# A minibinder against a DUF2203 family protein

The binder covers a largely helical surface of its target, a DUF2203 family protein from a Chloroflexota bacterium. Along one helix, alanines alternate with larger hydrophobic side chains and a glutamine. Nearby, a short strand offers backbone hydrogen bonds, and another helix presents an arginine.

Target sequence: MPAVDDPSEKLFDKAGADTLLPRLRTLIRSLQEVAASGPAFEGRERLAHAGRSNGSPDAAASVFRAAAEIQAVLEKIAGTGAILRDLATGLCDFPAVREGRPVYLCWRLGEDEVGWWHPRDTGVAGREPL

Starting binder, 64 residues: MEEELRSFLRFLESRPVSRSVAVEIARMALELFVEVVGPRDAADRRLFEDLERVVERLERELDR

Here is the predicted structure of the unmutated complex.
Amino acid sequence: MPAVDDPSEKLFDKAGADTLLPRLRTLIRSLQEVAASGPAFEGRERLAHAGRSNGSPDAAASVFRAAAEIQAVLEKIAGTGAILRDLATGLCDFPAVREGRPVYLCWRLGEDEVGWWHPRDTGVAGREPL
Amino acid sequence: MEEELRSFLRFLESRPVSRSVAVEIARMALELFVEVVGPRDAADRRLFEDLERVVERLERELDR
């Protein structure tokens, strides 16, 4: 079916995508916490407090720990087949086929279920209710 | 340090997320590296340049 560019791409229907939401909520929120306020925040605060010319080993270690955590979370999201589009909103697309055409099912943090879809070339701005 | 950063860069290039998220995360890592570790010698400078090249490549693929 030439409806998708990647034949190994996992295709979803609403029910399949909905089963992933509890896991995706957990993963995306943990990613937001690591990226916005965790080791990166503590590293910056520690550097400012300690002066200018000397990074501490603890600050450097926390930077590498954050990168490893981000990678691990992103790998888990990838394993679901969902595509994270925007970190701040948690916007996710799920590859799907609708009426013989390739589309994305669409969901973001705060929505109780996968309730939207959009053509692959319009993004979230063109999304329509399922 | 170098091994973890290289692994991270390879992962971002193969990313399971959109390129815009990958670029955002790569830029956060670059900013944090500069602020916390900082380039103290030629090896650190090469690491910064490698990370920057990955970010630029990802950005070109976004049309941005």

At the start, binder helix 1 lies along the target from Phe64 to Glu75, the following loop meets the target strand at Leu84, and helix 2 runs from that strand toward target Arg44 and Val63. All structures and binding effects here are computed, not measured. Each candidate carries mutations made on the parent, the best binder so far.

## Helix 1 and the neighbouring face of helix 2

The first candidate changes glutamate 24 to tryptophan in helix 2, where the glutamate only grazes target Leu87. The mutation weakens predicted affinity. The variant cannot be placed reliably on the target, and so light an original contact does not explain the loss.

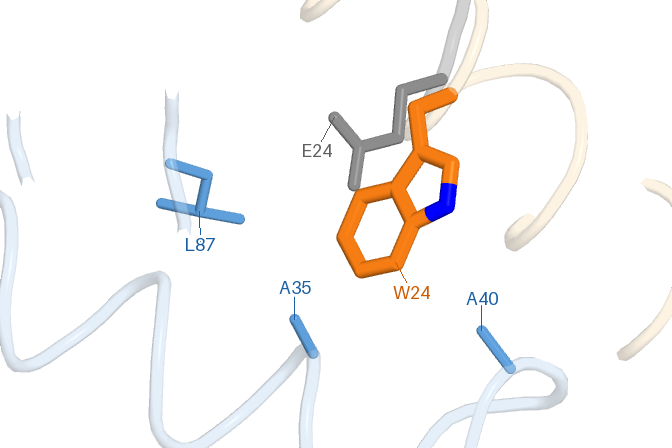
Glutamate 24 to tryptophan, with the old side chain in gray, the new one in orange, and target Ala35, Ala40 and Leu87 in blue. These views use one predicted model apiece and draw its polar contacts as dashes; the text goes by what most predictions agree on, which may be fewer bonds.

In helix 1, phenylalanine 11 to leucine replaces a ring lying against target Gln71, Leu74 and Glu75. Predicted binding is impaired, and no dependable pose emerges. Leucine may be too small to cover this patch.

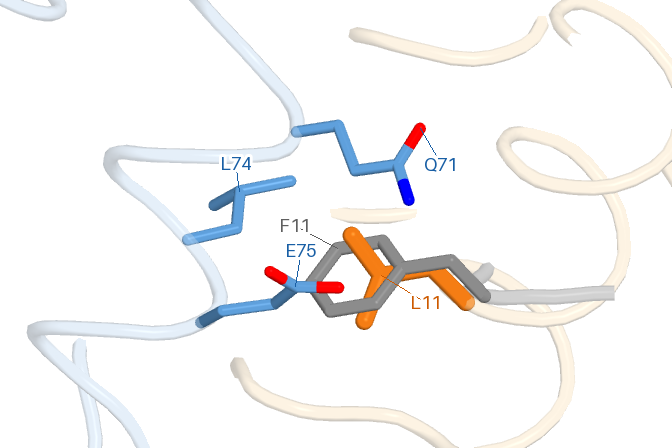
Phenylalanine 11 to leucine, beside target Gln71, Leu74 and Glu75.

One turn earlier, phenylalanine 8 to proline removes a ring resting on target Ala67, Ile70 and Gln71. The change is worth a look because it impairs modelled binding. The pose is uncertain, but proline lacks the backbone NH needed within a helix and probably distorts this one.

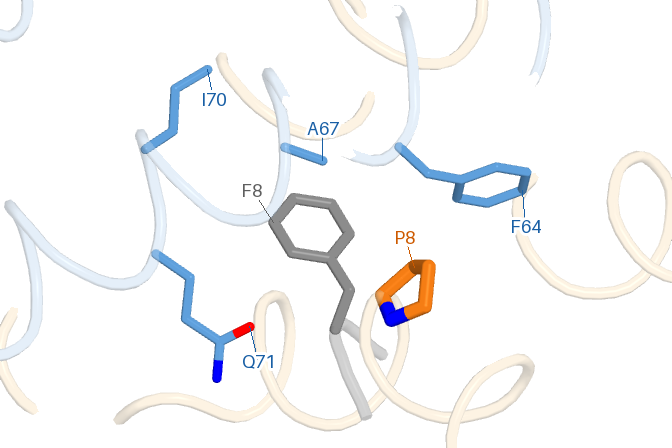
Phenylalanine 8 to proline, with target Phe64, Ala67, Ile70 and Gln71.

The next candidate combines phenylalanine 11 to isoleucine, isoleucine 25 to leucine and valine 36 to leucine. In the parent, Phe11 and Ile25 share target Leu74, while Val36 meets target Ala59 and Val63. Predicted affinity falls, with no trustworthy complex to inspect. All three sites stay hydrophobic, which suggests that shape matters too.

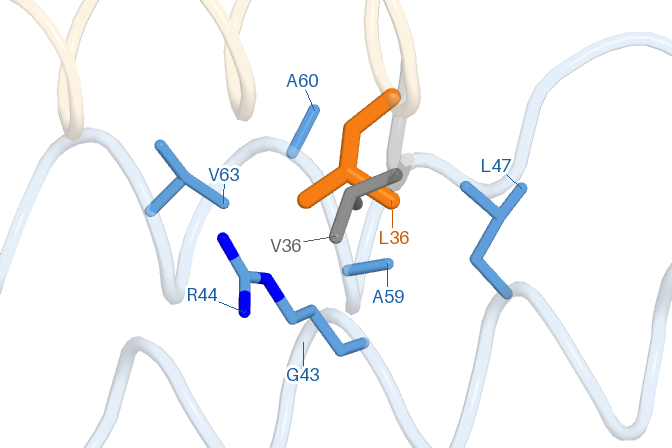
Valine 36 to leucine, near target Leu47, Ala59 and Val63.

Phenylalanine 8 to tryptophan comes with valine 21 to arginine and leucine 32 to phenylalanine. Phe8 sits by target Ile70, Val21 on the target strand from Leu84 to Asp86, and Leu32 on target Ala40 and Val63. Binding is predicted to suffer, and the binder's placement is unresolved. Every replacement is larger, so crowding is plausible at any of the sites.

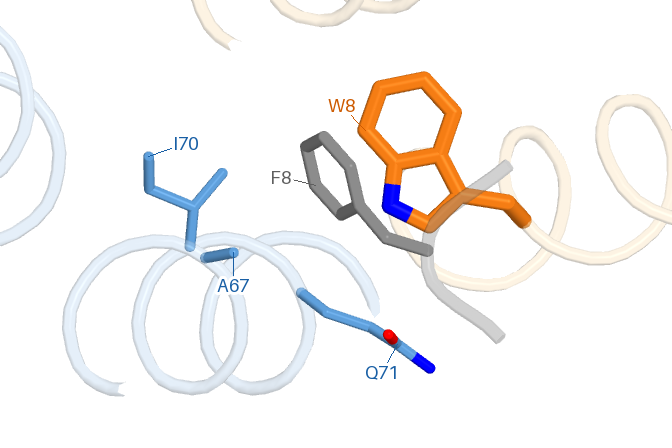
Phenylalanine 8 to tryptophan, overlaid on the parent's pose by target Ala67, Ile70 and Gln71.

Another candidate joins serine 7 to threonine, phenylalanine 8 to serine and valine 36 to leucine. Ser7 has no lasting partner, Phe8 covers target Ala67, Ile70 and Gln71, and Val36 touches target Ala59 and Val63. The set impairs computed binding and yields no reliable pose. Serine at position 8 would probably leave hydrophobic surface uncovered, though its effect is not isolated.

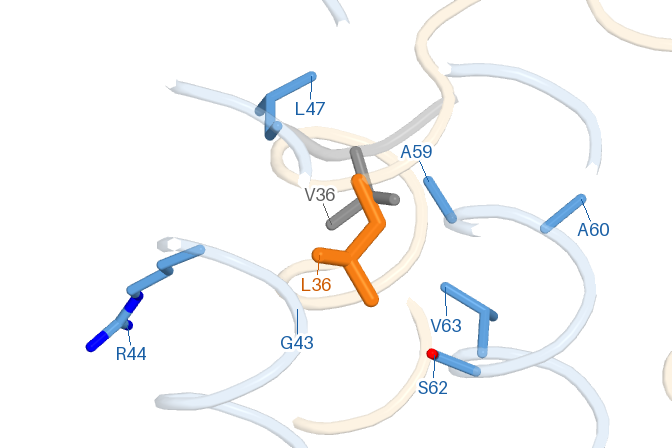
Valine 36 to leucine, with target Ala59, Ala60, Ser62 and Val63.

## The strand edge and the helical patches

Serine 18 to leucine, glutamate 31 to phenylalanine and leucine 32 to tyrosine arrive together. Loop residue Ser18 hydrogen bonds to the backbone of target Leu84 and Arg85, Glu31 forms a salt bridge with target Arg44, and Leu32 meets target Ala40 and Val63. Expected affinity weakens. The model settles on no clear arrangement, but giving up the serine hydroxyl and the charge pair may contribute.

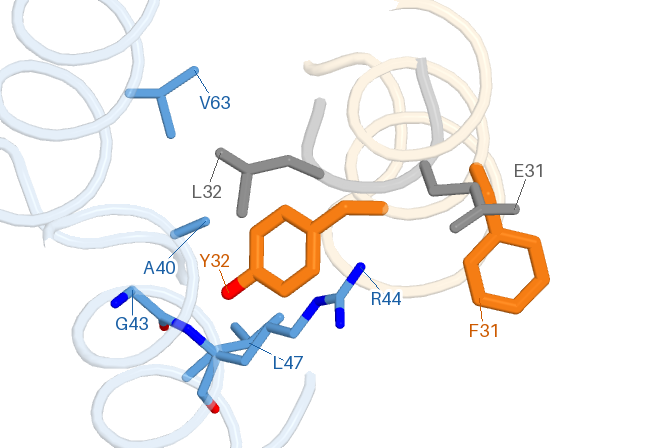
Leucine 32 to tyrosine and glutamate 31 to phenylalanine, overlaid on the parent's pose near target Ala40, Arg44 and Val63.

Phenylalanine 8 to isoleucine, made alone, puts an aliphatic side chain where the ring meets target Ala67, Ile70 and Gln71. Modelled binding is impaired, and the new contacts cannot be trusted. Isoleucine branches next to the backbone, which may fit this helical site poorly.

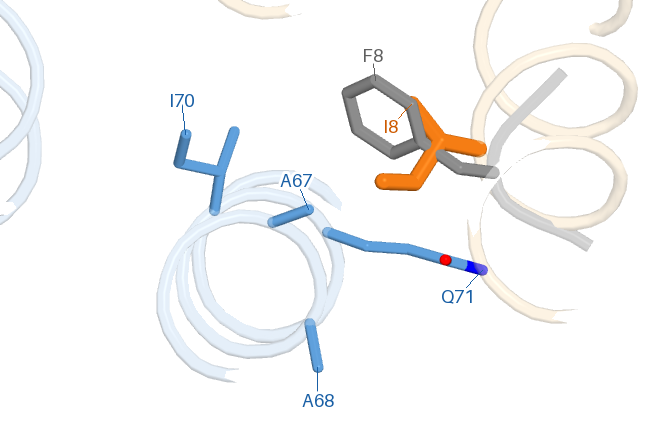
Phenylalanine 8 to isoleucine, facing target Ala67, Ala68, Ile70 and Gln71.

Phenylalanine 11 to methionine, serine 18 to proline and methionine 28 to glutamate alter residues that touch target Leu74, Leu84 and Ala35, respectively. Together they lower predicted binding and leave the pose in doubt. Proline could disturb backbone pairing with the strand, and glutamate would bring charge to a nonpolar contact.

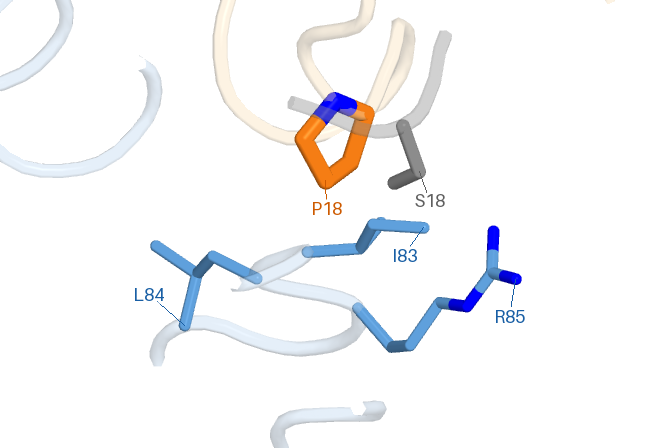
Serine 18 to proline, beside target Ile83, Leu84 and Arg85.

Next come valine 17 to isoleucine, leucine 30 to alanine and glutamate 35 to arginine. Val17 leans on target Leu84, Leu30 has no consistent target contact, and Glu35 lies against target Arg44. Computed affinity drops, without a convincing bound structure. Repulsion between the new arginine and target Arg44 is one possible cause.

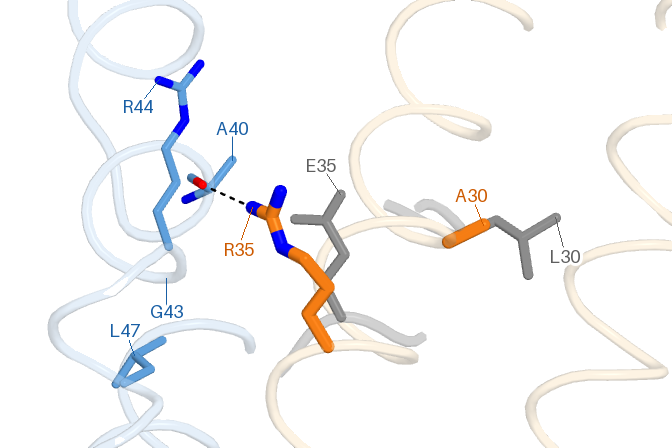
Glutamate 35 to arginine and leucine 30 to alanine, with target Ala40, Arg44 and Leu47.

Glutamate 4 to threonine, phenylalanine 11 to isoleucine and valine 36 to tryptophan span helices 1 and 2. Glu4 rests on target Phe64, Phe11 around target Leu74, and Val36 on target Ala59 and Val63. Binding is predicted to be poorer, and the geometry is unsettled. Losing the Phe11 ring again may matter, as may the bulk of tryptophan.

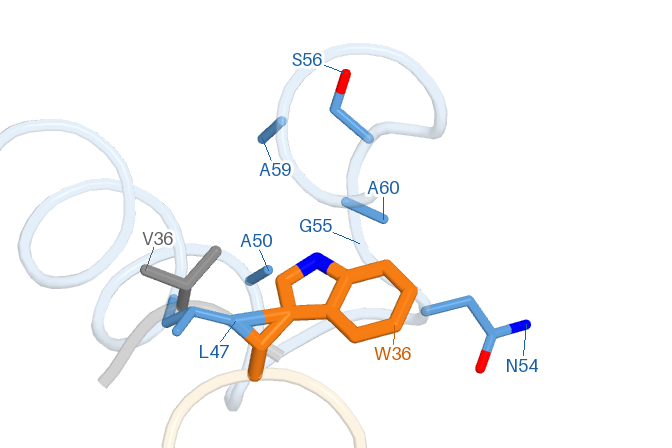
Valine 36 to tryptophan, among target Leu47, Ala50, Asn54 and Ala59.

Glutamate 4 to histidine, serine 18 to glycine and valine 36 to phenylalanine change the contacts with target Phe64, the target strand, and target Ala59 and Val63, respectively. This combination improves predicted binding and becomes the parent. His4 holds no steady contact, Gly18 keeps the backbone hydrogen bond to target Leu84, and Phe36 reaches target Leu47 as well as Val63. A ring bridging two target helices could account for the gain, but no candidate separates the three mutations.

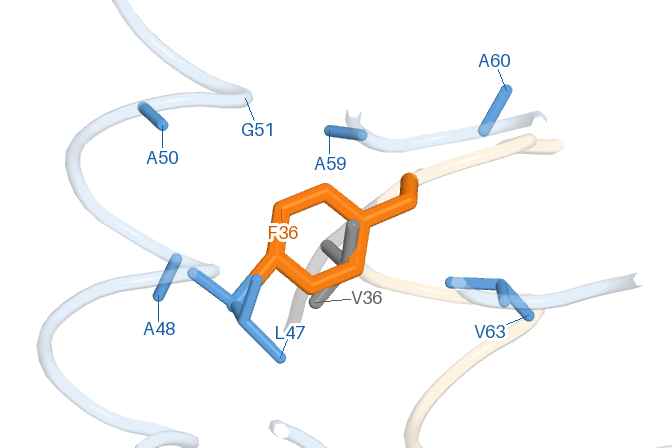
Valine 36 to phenylalanine, with target Leu47, Ala59 and Val63.

## The patches around target Ile70 and Val63

Phenylalanine 8 to leucine replaces a ring that, in this parent, touches target Ile70 and Gln71. Predicted affinity rises sharply, and the mutation is carried forward. Leu8 fits against target Ala67, Ile70 and Gln71, and its backbone hydrogen bonds to Gln71. Binder Glu2 and His4 gain contact with target Phe64, while Val17 and Ser20 lose contacts with the strand. Leucine is smaller than phenylalanine and suits a helix better than isoleucine or proline, so it may let helix 1 seat more closely.

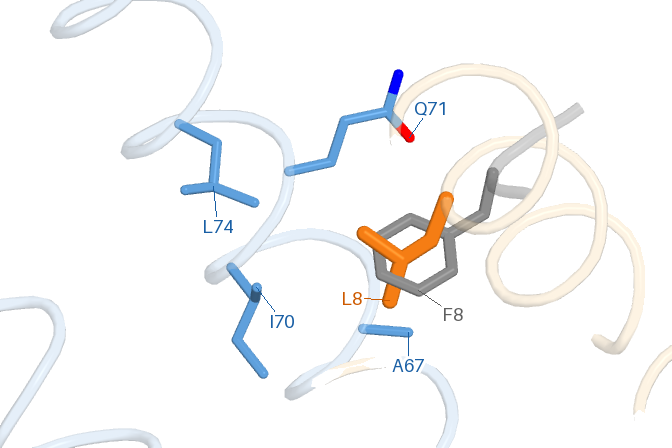
Phenylalanine 8 to leucine, against target Ala67, Ile70, Gln71 and Leu74.

Glutamate 24 to leucine, isoleucine 25 to valine and arginine 40 to serine follow. Glu24 now rests on target Leu87, Ile25 spans target Ile70 and Leu74, and Arg40 brushes target Asn54. Modelled binding is impaired. Leu24 keeps its partner and Ser40 has none, while Val25 retains target Leu74 but loses Ile70. The shorter side chain may leave a gap in the hydrophobic centre.

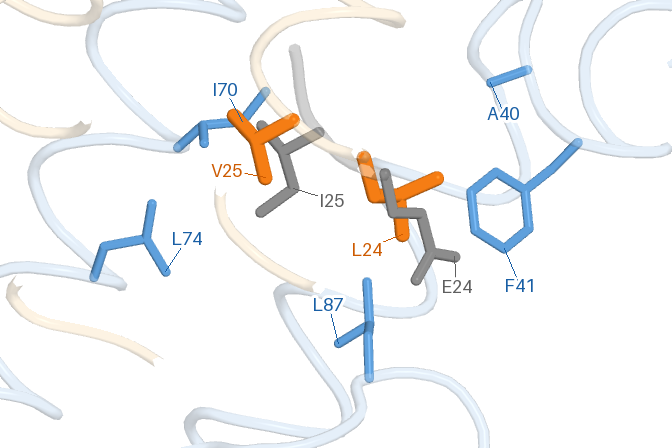
Isoleucine 25 to valine and glutamate 24 to leucine, near target Ile70, Leu74 and Leu87.

Methionine 1 to phenylalanine accompanies valine 21 to methionine and phenylalanine 36 to leucine. Met1 hardly reaches target Phe64, Val21 sits on the strand, and Phe36 nestles among target Gly43, Arg44, Leu47, Ala59 and Val63. The trio severely impairs predicted binding, and no credible pose remains. Leucine may underfill the space around position 36, or methionine may crowd the strand.

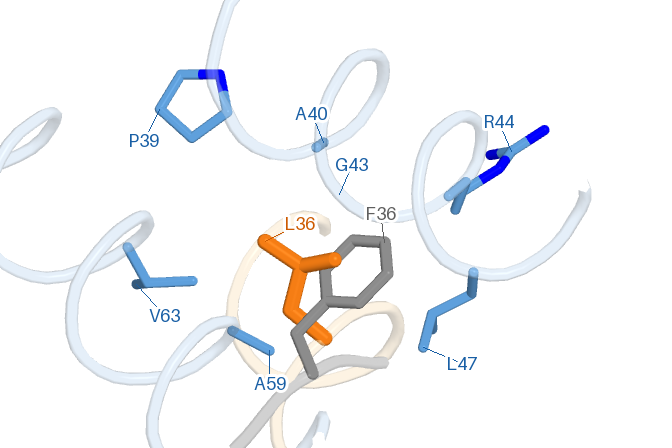
Phenylalanine 36 to leucine, among target Gly43, Arg44, Leu47 and Val63.

Glutamate 2 to arginine, leucine 8 to isoleucine and phenylalanine 36 to tyrosine affect contacts with target Phe64, the Ile70 patch and the Leu47 patch, respectively. Expected affinity is much weaker. The binder shifts: Arg2 leaves target Phe64, Ile8 loses target Ala67 and the hydrogen bond to Gln71, and Tyr36 only skims target Val63. Both the branching at position 8 and the cost of burying a hydroxyl at 36 could contribute.

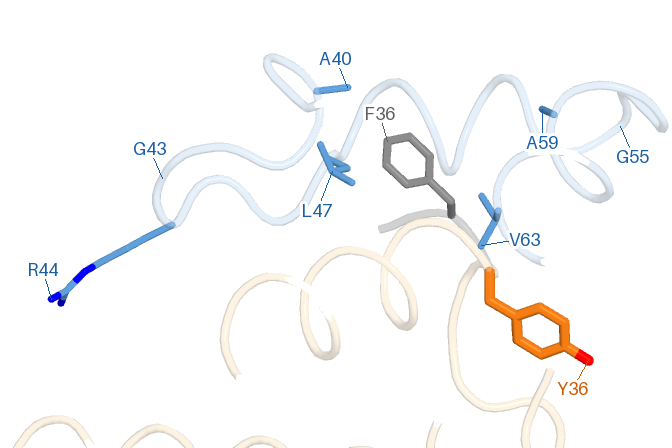
Phenylalanine 36 to tyrosine, with target Arg44, Leu47, Ala59 and Val63.

Leucine 32 to lysine puts a charge where the parent touches target Ala40 and Val63. Predicted binding is roughly preserved, and the parent stays. Lys32 keeps target Val63 and hydrogen bonds to the backbone of target Ser37. However, Glu35 loses its salt bridge to target Arg44, and Phe36 trades target Arg44 and Leu47 for Pro39. The gains and losses seem to cancel.

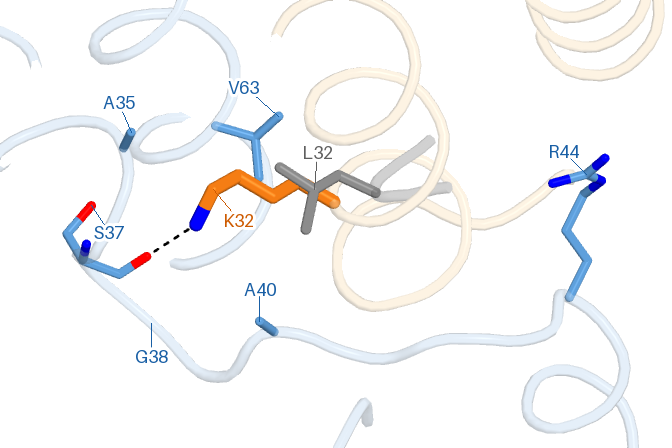
Leucine 32 to lysine, near target Ser37, Ala40, Arg44 and Val63.

Glutamate 2 to aspartate, leucine 8 to tyrosine and glutamate 24 to leucine replace residues lying on target Phe64, the Ile70 patch and Leu87, respectively. The combination greatly impairs computed binding. No reliable structure shows why, but a ring at position 8 plausibly undoes the fit gained with leucine.

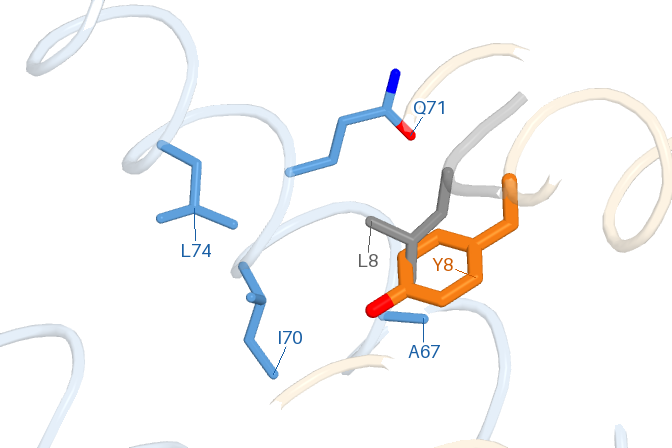
Leucine 8 to tyrosine, facing target Ala67, Ile70, Gln71 and Leu74.

## The loop beside target Leu74 and Ala78

Proline 16 to arginine and valine 17 to isoleucine in the loop come with alanine 29 to methionine in helix 2. Both loop residues lightly brush target Ile83, Val17 also grazes target Leu84, and Ala29 has no stable partner. Predicted affinity improves, and all three mutations are kept. Arg16 lies on target Ala78, Ile17 on target Leu74 and Met29 on target Ala67, while the binder's own Leu47, in helix 3, gains target Phe64. The larger side chains probably fill unused space, though their separate contributions are unknown.

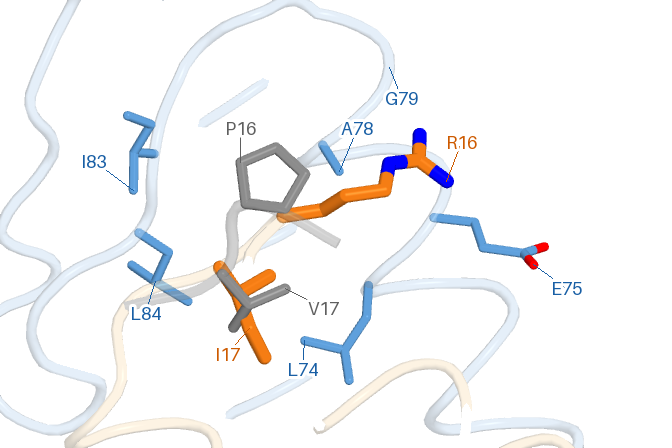
Valine 17 to isoleucine and proline 16 to arginine, beside target Leu74, Ala78, Ile83 and Leu84.

## The whole interface

This last candidate is the best overall, with far better predicted binding than the start. It carries His4, Leu8, Arg16, Ile17, Gly18, Met29 and Phe36.

Final binder: MEEHLRSLLRFLESRRIGRSVAVEIARMMLELFVEFVGPRDAADRRLFEDLERVVERLERELDR

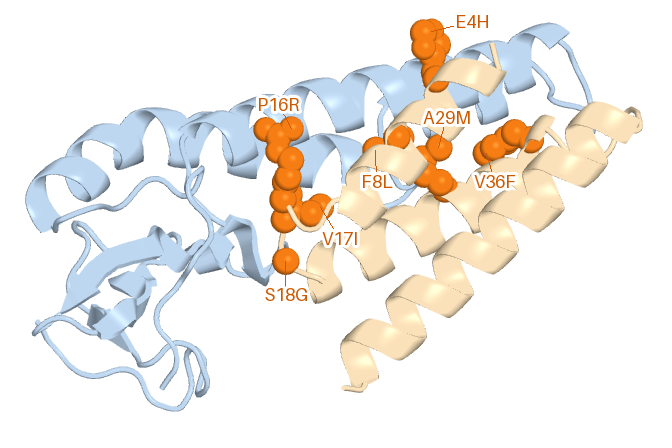
The final complex, with the target in pale blue, the binder in pale orange and side chains that differ from the start as orange spheres.

The predictions favor closely fitted hydrophobic side chains along the target helix from Val63 to Leu74. The clearest preference is leucine at binder position 8, followed by phenylalanine over leucine at 11. Isoleucine at 17 and 25, valine at 21, methionine at 29 and phenylalanine at 36 also appear suitable, although that evidence comes from combined mutations. Among polar contacts, the best model keeps a backbone hydrogen bond from position 18 to target Leu84, for which glycine suffices, and pairs Glu35 with target Arg44 and Arg52. Position 32 accepts leucine or lysine.

The predictions disfavor proline, isoleucine and aromatic rings at binder position 8, and tryptophan at 24. With less certainty, they also argue against proline at 18, long side chains at 21, a shorter one at 25, and a positive charge at 35 facing the target's arginines.